# Mutating a nanobody against CBR-GLRX-22

The target is the Caenorhabditis protein CBR-GLRX-22, possibly just one domain of it. The binder is a 123-residue nanobody.

Target sequence: MGGASSTPPKPTLSEHSKKIAEEVKEHAVVLYTKDGCGYCVKAKNELYEDGIHYTEKNLNTVAKVFPDPQEYIKGLMDLTRQRTVPQIFICGKFVGGYTELNALRPNLAKILETCSVDHGETLRREFTSKI

Starting nanobody: QVQLQESGGGLVQPGGSLRLSCAASGDGFRFYAMGWYRQAPGHQRELVAVKLPSGEALYTESVKGRFTISRDNARKMVYLQMNSLKPEDTAVYYCNARRLRYYSGRKEELDYWGQGTQVTVSS

Co-folded model of the target and the binder:
Amino acid sequence: MGGASSTPPKPTLSEHSKKIAEEVKEHAVVLYTKDGCGYCVKAKNELYEDGIHYTEKNLNTVAKVFPDPQEYIKGLMDLTRQRTVPQIFICGKFVGGYTELNALRPNLAKILETCSVDHGETLRREFTSKI
Amino acid sequence: QVQLQESGGGLVQPGGSLRLSCAASGDGFRFYAMGWYRQAPGHQRELVAVKLPSGEALYTESVKGRFTISRDNARKMVYLQMNSLKPEDTAVYYCNARRLRYYSGRKEELDYWGQGTQVTVSS
């Protein structure tokens, strides 16, 4: 009786995943964090100490603006395949958590000097406001 | 740097059609939002249509359903097909290339304009 038997298709990234993938391209460094996250604090302190600007997206707050907060968080974690925070994107690419950020530290400022990230969603909103 | 050259303007009767073309030079064409603006005498320049790098097109309300913007990245061309033209569409039409990016530690705004091509809709 296998009904529609489980749809076999491998899961695809959700609409949240796709939007997150675009959002992280709008900033050179993006950190997804949670309240009470010690490694998130270490990551932020390290970036601050090195004079590196970053954008923090705290999941306890940004997910609550959605009617489906847990689906937003799942979308992020499906995209990165990491369940823990911080989740860190550099130049639009996922690099991991604090351990991975720390490993990049000696070269991060140089990496960011050559990083080119287009601000496509900001540009779209600019044009939307003109029509 | 980007240089833009418009063509295809002219005189047409109400209800007629014109196709504007804009040839771009320079690197990185596929990353620019390519737009058409127009300016009638005594008015400020207004956005008519834009074709985003994503392929999405946006139109001002007065031209929806009548105008179609398209682009050809391989040839570095952008087009505006204008159908069902009305006297109020009379204007100089400008091609625009715009890009916002983070580059080398700072935000960069790039904004280039063509010289314009006249479209006149008159009986």
């Amino acid at each position: 009786m296998g009904g529609a038997s489980s749809t076999p298709p491998k899961p695809t990234l959700s609409e949240h995943s796709k939007k997150i993938a675009e959002e992280v391209k709008e900033h050179a460094v993006v950190l997804y964090t949670k309240d009470g996250c010690g490694y998130c604090v270490k990551a932020k302190n390290e970036l601050y100490e090195d004079g590196i600007h970053y954008t923090e997206k705290n999941l306890n707050t940004v997910a609550k603006v959605f009617p489906d907060p847990q689906e937003y968080i799942k979308g992020l974690m499906d995209l990165t395949r990491q369940r823990t925070v911080p989740q860190i994107f550099i130049c639009g690419k996922f690099v991991g958590g604090y351990t991975e950020l720390n490993a990049l530290r000696p070269n991060l400022a140089k990496i960011l000097e050559t990083c080119s990230v287009d601000h496509g969603e900001t540009l779209r909103r600019e044009f939307t406001s003109k029509i | 740097q980007v240089q833009l050259q418009e063509s295809g303007g002219g005189l047409v009767q109400p209800g007629g059609s014109l196709r504007l073309s804009c040839a771009a030079s320079g690197d990185g064409f596929r990353f620019y939002a390519m737009g058409w603006y127009r300016q009638a005498p005594g008015h400020q320049r207004e956005l008519v249509a834009v074709k985003l790098p994503s392929g999405e097109a946006l139109y001002t309300e007065s031209v929806k359903g009548r105008f179609t913007i398209s682009r050809d990245n391989a040839r570095k061309m952008v087009y505006l097909q204008m159908n069902s033209l009305k006297p109020e569409d009379t204007a100089v039409y400008y091609c625009n290339a715009r890009r916002l990016r983070y580059y080398s530690g700072r935000k960069e705004e790039l904004d280039y304009w063509g010289q314009g091509t006249q479209v006149t809709v008159s009986s």

The target site includes a short strand (Ser116 to Asp118), the helical stretch from Thr122 to Lys130, and patches around His27, Gly51 and Cys91. Numbering is sequential along each chain, without an antibody scheme. All structures and binding changes here are computed, not measured. Each round mutates the template, the best nanobody so far.

## Round 1

The nanobody gets glycine in place of Ala33 (CDR1), threonine in place of Leu58 (CDR2) and leucine in place of Tyr102 (CDR3). The starting design has no reliable pose, so the old contacts are unknown. Computed binding goes down, and the template stays. The variant cannot be placed either, which leaves the loss unexplained.

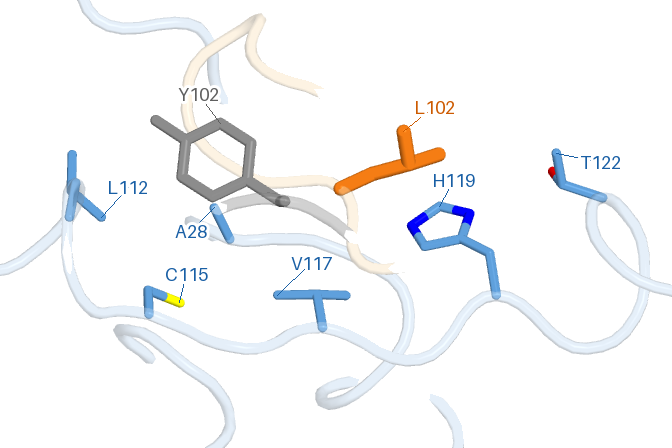
Leucine in place of Tyr102 near target Val117 and His119, with the old side chain gray, the new one orange and target residues blue. The close-ups each come from a single predicted structure, whose polar contacts are dashed; only those that persist from model to model count as bonds in the text.

## Round 2

The mutations are tryptophan in place of Leu58, and in CDR3 phenylalanine in place of Leu100 and aspartate in place of Ser104. None of the old residues has a known partner. Predicted affinity falls. The added rings and charge yield no settled pose, and all three are dropped.

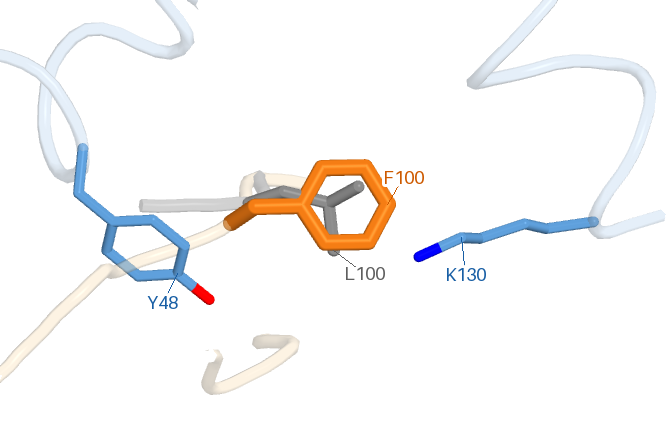
Phenylalanine in place of Leu100, with target Tyr48 and Lys130.

## Round 3

Next come tyrosine in place of Leu58, tryptophan in place of Arg101 and glutamate in place of Tyr102, again with no known contacts. The result is a predicted loss. Docking remains too uncertain to suggest a cause, and the template is unchanged.

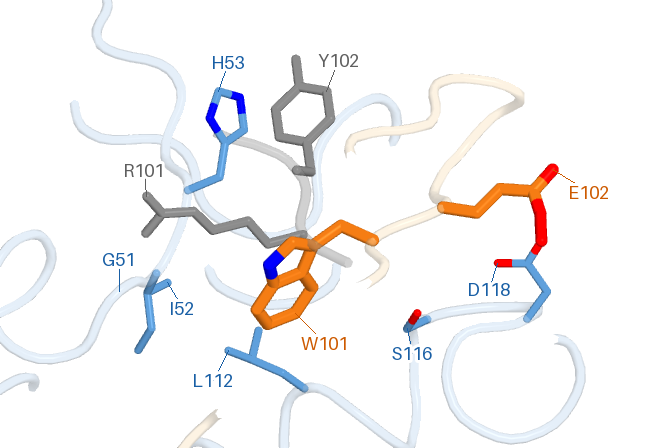
Tryptophan in place of Arg101 and glutamate in place of Tyr102, with target His53, Ser116 and Asp118.

## Round 4

The still unplaced template gets asparagine in place of Asp27 (CDR1), leucine in place of Tyr103 and phenylalanine in place of Ser104 (both CDR3). Predicted affinity rises sharply, and this variant becomes the template.

A defined pose appears. Asn27 rests against target His53 and Tyr54, and Leu103 against target His27, Ala28, Cys115 and Ser116. Phe104 lies among target Lys25, Cys91, Gly92 and Cys115, forming a backbone hydrogen bond with the last. The two hydrophobic side chains plausibly anchor CDR3 by covering this cysteine-containing patch, though the three mutations share the credit.

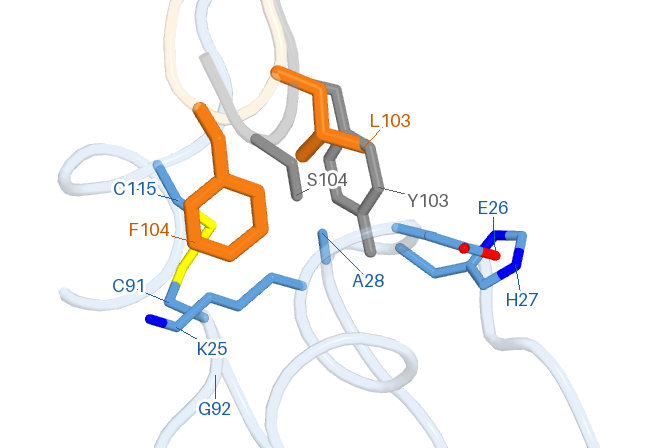
Leucine in place of Tyr103 and phenylalanine in place of Ser104, with target Lys25, His27, Cys91 and Cys115.

## Round 5

This round tries lysine in place of Phe31 (CDR1) and leucine in place of Val50 (CDR2). Phe31 only grazes target Gly51, Ile52 and Asp118, while Val50 sits against target Phe127. The modelled interaction gets much weaker, so neither is kept. The pose becomes uncertain. Leucine may crowd the target's ring, or Phe31 may help shape its own loop.

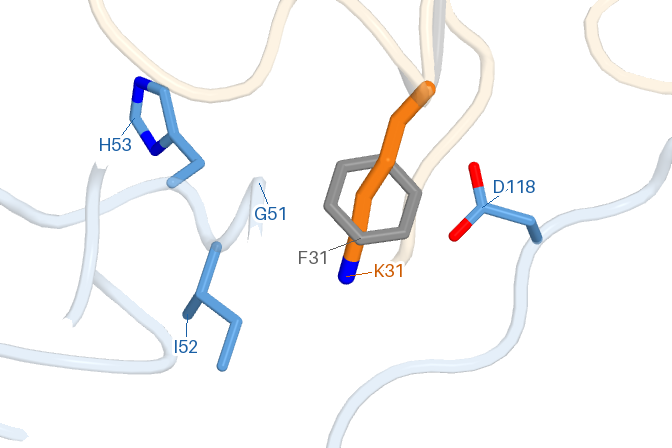
Lysine in place of Phe31, with target Gly51, Ile52, His53 and Asp118.

## Round 6

The mutations are aspartate in place of Asn27, glutamine in place of Arg30 (CDR1) and glutamate in place of Leu58. Asn27 touches target His53 and Tyr54, Arg30 hydrogen-bonds to the backbone of target Asp50, and Leu58 skims the target's Phe127 region. A large predicted loss follows, and the template holds.

No dependable pose remains. Each mutation makes the nanobody more negative, which may suit a site bearing Asp50, Asp118 and Glu126 poorly.

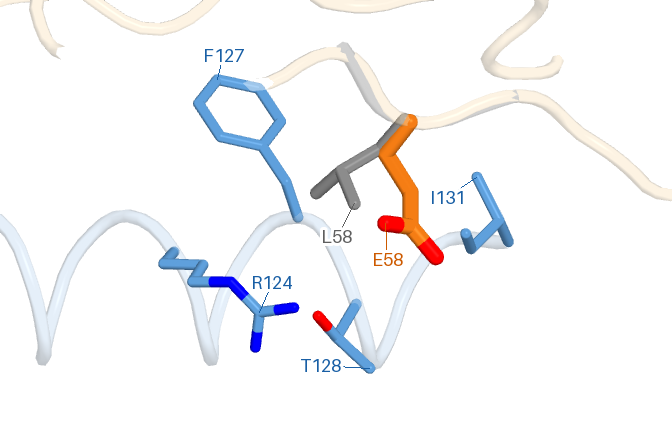
Glutamate in place of Leu58, with target Arg124, Phe127, Thr128 and Ile131.

## Round 7

The same CDR1 contacts are probed with serine in place of Asn27 and asparagine in place of Arg30. Computed binding goes far down, and both are discarded.

Neither shorter residue holds a steady contact. Nanobody Arg99 and Arg101 gain salt bridges to target Glu26, but Arg101 leaves target Ser116, Leu103 leaves target His27, and framework Lys76 leaves target Tyr48. The new charge pairs apparently fail to compensate for a shifted fit.

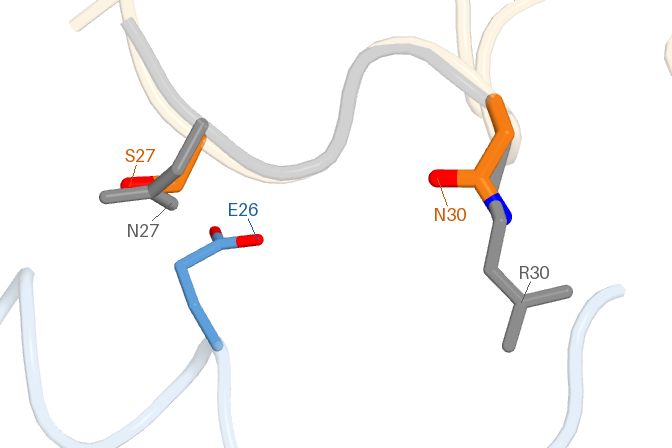
Serine in place of Asn27 and asparagine in place of Arg30, with target Glu26.

## Round 8

CDR3 gets asparagine in place of Tyr102 and tyrosine in place of Leu110. Tyr102 pairs its backbone with target Val117 and leans on target His119, while Leu110 has no lasting target contact. Predicted affinity is higher, and both mutations enter the template.

Asn102 keeps the old contacts and adds a hydrogen bond to target His119, a natural partner for a small amide. That bond is the likeliest reason, although Tyr110, also without steady contact, could act indirectly. Nanobody Arg30 loses its bond to target Asp50, so that bond seems dispensable, and Arg98 loses packing against target Glu126.

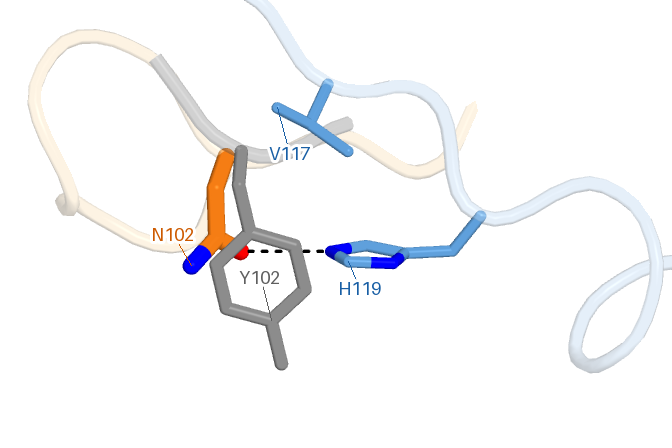
Asparagine in place of Tyr102, with target Val117 and His119.

## Round 9

Three starting residues return: tyrosine in place of Leu103, serine in place of Phe104 and leucine in place of Tyr110. The first two old residues cover the patch around target Cys115, and the third has no steady partner. Predicted affinity falls steeply, so the template is retained.

Tyr103 reaches only target Ser116, and Ser104 just brushes target Thr114. Asn102 gains a backbone bond to target His119, but nanobody Asn27, Lys76 and Arg106 lose contacts. This supports Leu103 and Phe104 as a joint anchor, without separating their roles.

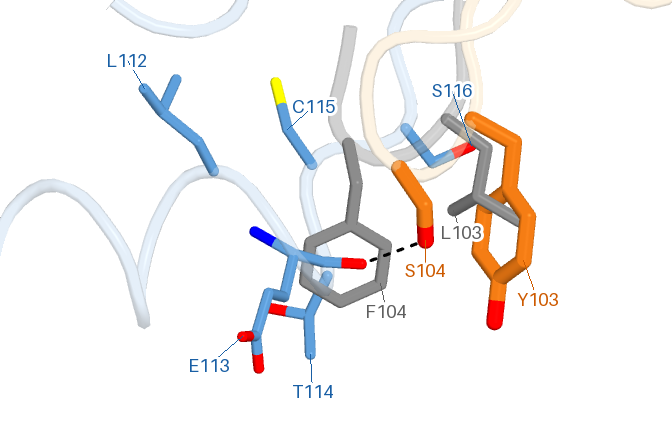
Tyrosine in place of Leu103 and serine in place of Phe104, with target Thr114, Cys115 and Ser116.

## Round 10

The variant has aspartate in place of Asn27, tyrosine in place of Asn102 and threonine in place of Phe104. The old residues touch target His53, target Val117 and His119, and the Cys115 patch, respectively. The modelled interaction gets far weaker, and nothing carries forward. The nanobody no longer docks convincingly. Threonine is probably too small to replace the ring, but three contact points change at once.

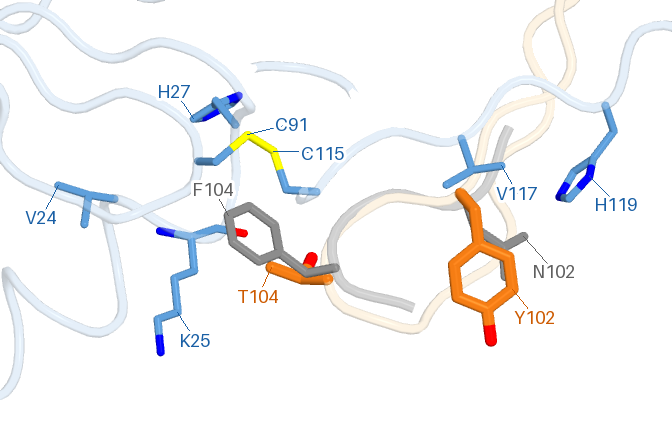
Tyrosine in place of Asn102 and threonine in place of Phe104, with target Cys91, Cys115, Val117 and His119.

## Round 11

Here the mutations are glutamine in place of Phe31 and isoleucine in place of Leu100. Phe31 lightly touches target Gly51 and Asp118. Leu100 forms a backbone hydrogen bond with target His119 and packs against it and Thr122. Predicted affinity is much lower, leaving the template as it is.

Gln31 still grazes target Asp118. Ile100 keeps its His119 contacts but trades target Thr122 for Leu123, while Arg98 slips off target Leu123 and Phe104 off target Gly92. Branching closer to the backbone may nudge CDR3, but such modest shifts hardly explain the size of the loss.

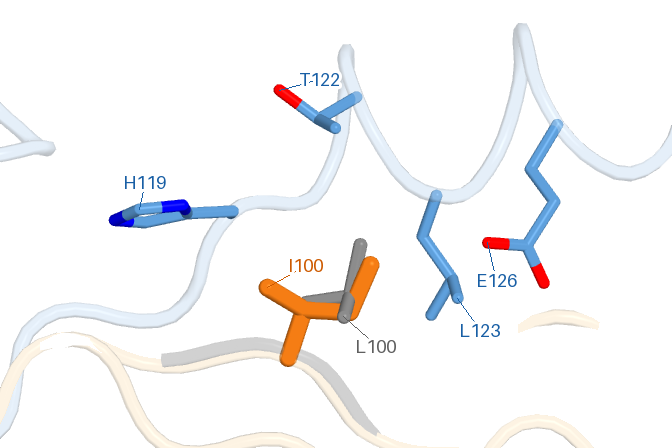
Isoleucine in place of Leu100, with target His119, Thr122, Leu123 and Glu126.

## Round 12

The nanobody gets serine in place of Leu52 (CDR2) and phenylalanine in place of Arg99 (CDR3). Leu52 lies against target Arg124 and Phe127, and Arg99 forms a salt bridge with target Asp118. Computed binding goes down heavily, and the pair is set aside. No clear pose survives, plausibly because serine offers little nonpolar surface and phenylalanine cannot balance the aspartate's charge.

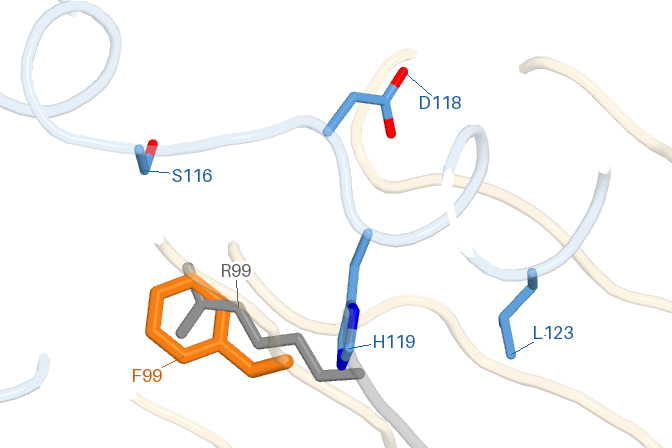
Phenylalanine in place of Arg99, with target Ser116, Asp118, His119 and Leu123.

## Round 13

This variant carries lysine in place of Ala33 and isoleucine in place of Leu100. Ala33 touches target Phe127, and Leu100 holds target His119 and Thr122. The predicted loss is large, and the template stands.

The nanobody adopts a different pose. Lys33 hydrogen-bonds to target Asn45, rests on Tyr48 and pairs with Glu49, while Ile100 meets target Tyr48 and Gly51. Ile100 kept its His119 contacts in round 11, so the likelier cause of the move is a long, charged lysine fitting poorly beside target Phe127.

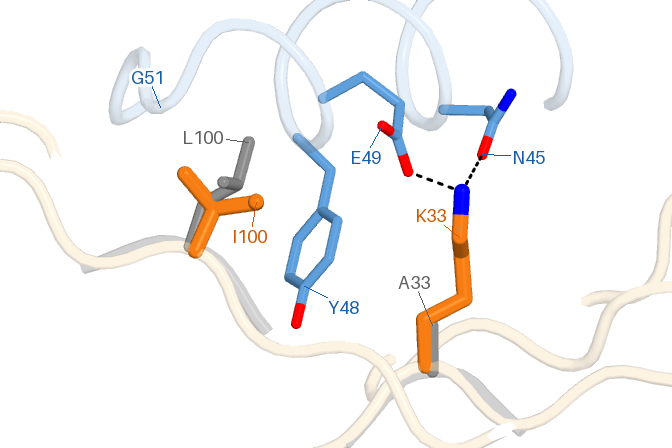
Lysine in place of Ala33 and isoleucine in place of Leu100, with target Asn45, Tyr48, Glu49 and Gly51.

## Round 14

The mutations are phenylalanine in place of Leu52, isoleucine in place of Arg99 and tyrosine in place of Leu100. The old residues contact target Arg124 and Phe127, Asp118, and His119 and Thr122, respectively. Predicted affinity falls a long way, and none is adopted. The pose is unresolved. As in round 12, the arginine that pairs with target Asp118 is gone, and the two rings may also be too bulky.

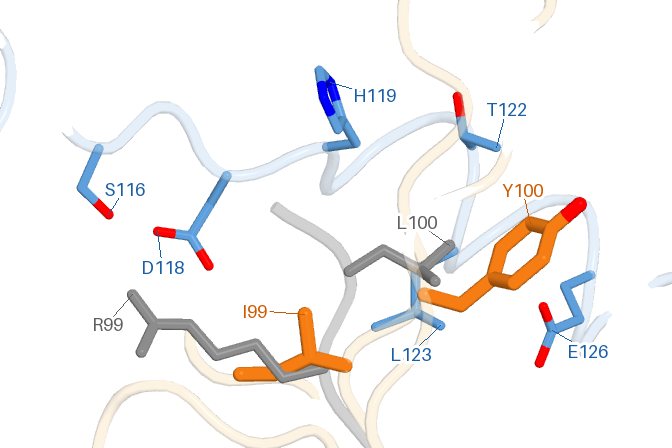
Isoleucine in place of Arg99 and tyrosine in place of Leu100, with target Asp118, His119 and Thr122.

## Round 15

The template gets threonine in place of Phe31 and tyrosine in place of Asn102. Phe31 skims target Gly51 and Asp118, and Asn102 hydrogen-bonds to target Val117 and His119. The modelled interaction gets weaker, and the template is kept.

Tyr102 retains backbone pairing and packing but lacks the bond to target His119, consistent with round 8. Thr31 only brushes target Asp118, and Phe104 again leaves target Gly92, so either mutation could contribute.

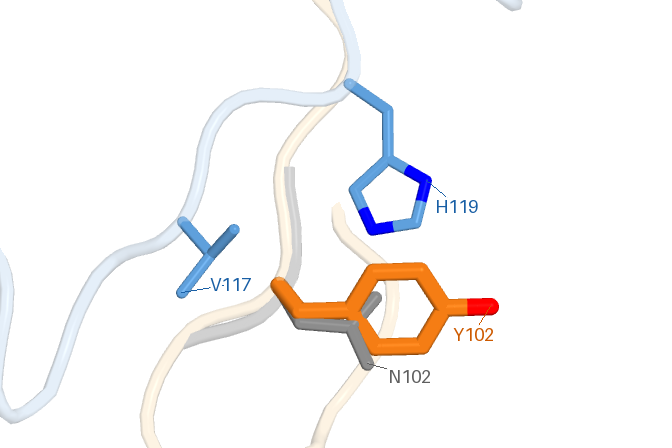
Tyrosine in place of Asn102, with target Val117 and His119.

## What the target wants

The best design is the round 8 template, carrying Asn27, Asn102, Leu103, Phe104 and Tyr110. Its predicted affinity is far higher than the start's, and its interface is modelled with moderate confidence.

Final nanobody: QVQLQESGGGLVQPGGSLRLSCAASGNGFRFYAMGWYRQAPGHQRELVAVKLPSGEALYTESVKGRFTISRDNARKMVYLQMNSLKPEDTAVYYCNARRLRNLFGRKEEYDYWGQGTQVTVSS

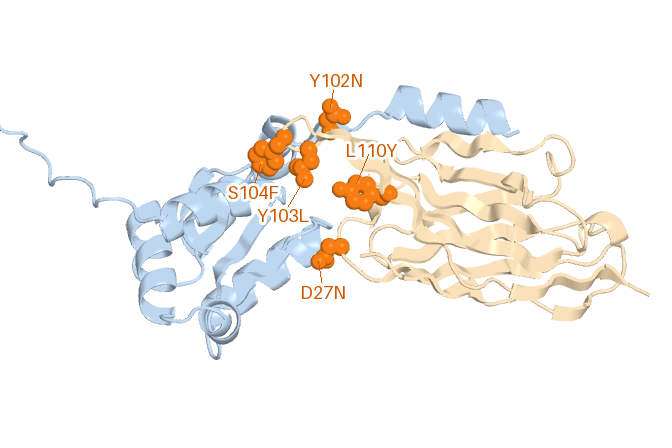
The final complex, with the target pale blue, the nanobody pale orange and side chains that differ from the start as orange spheres.

The predictions favor a CDR3 that runs along the target's short strand, with the backbones of Leu100, Asn102 and Phe104 bonded to target His119, Val117 and Cys115. They prefer hydrophobic Leu103 and Phe104 over the cysteine patch, a small amide at 102 beside target His119, and leucine at 100. Nanobody Arg98 and Arg99 supply positive charge for target Glu126 and Asp118, while Glu56 pairs with target Arg124. Around target Phe127, the model uses small or medium nonpolar side chains: nanobody Ala33, Leu47, Val50 and Leu52. In CDR1 it favors neutral Asn27 against target His53, and keeping Phe31 despite its faint contacts.

The predictions argue against small polar residues at 104, losing the charge at 99, adding negative charge to CDR1, and crowding target Phe127. Extra salt bridges do not appear to compensate for a disturbed pose. Because every round combines mutations, each single-position preference remains an inference.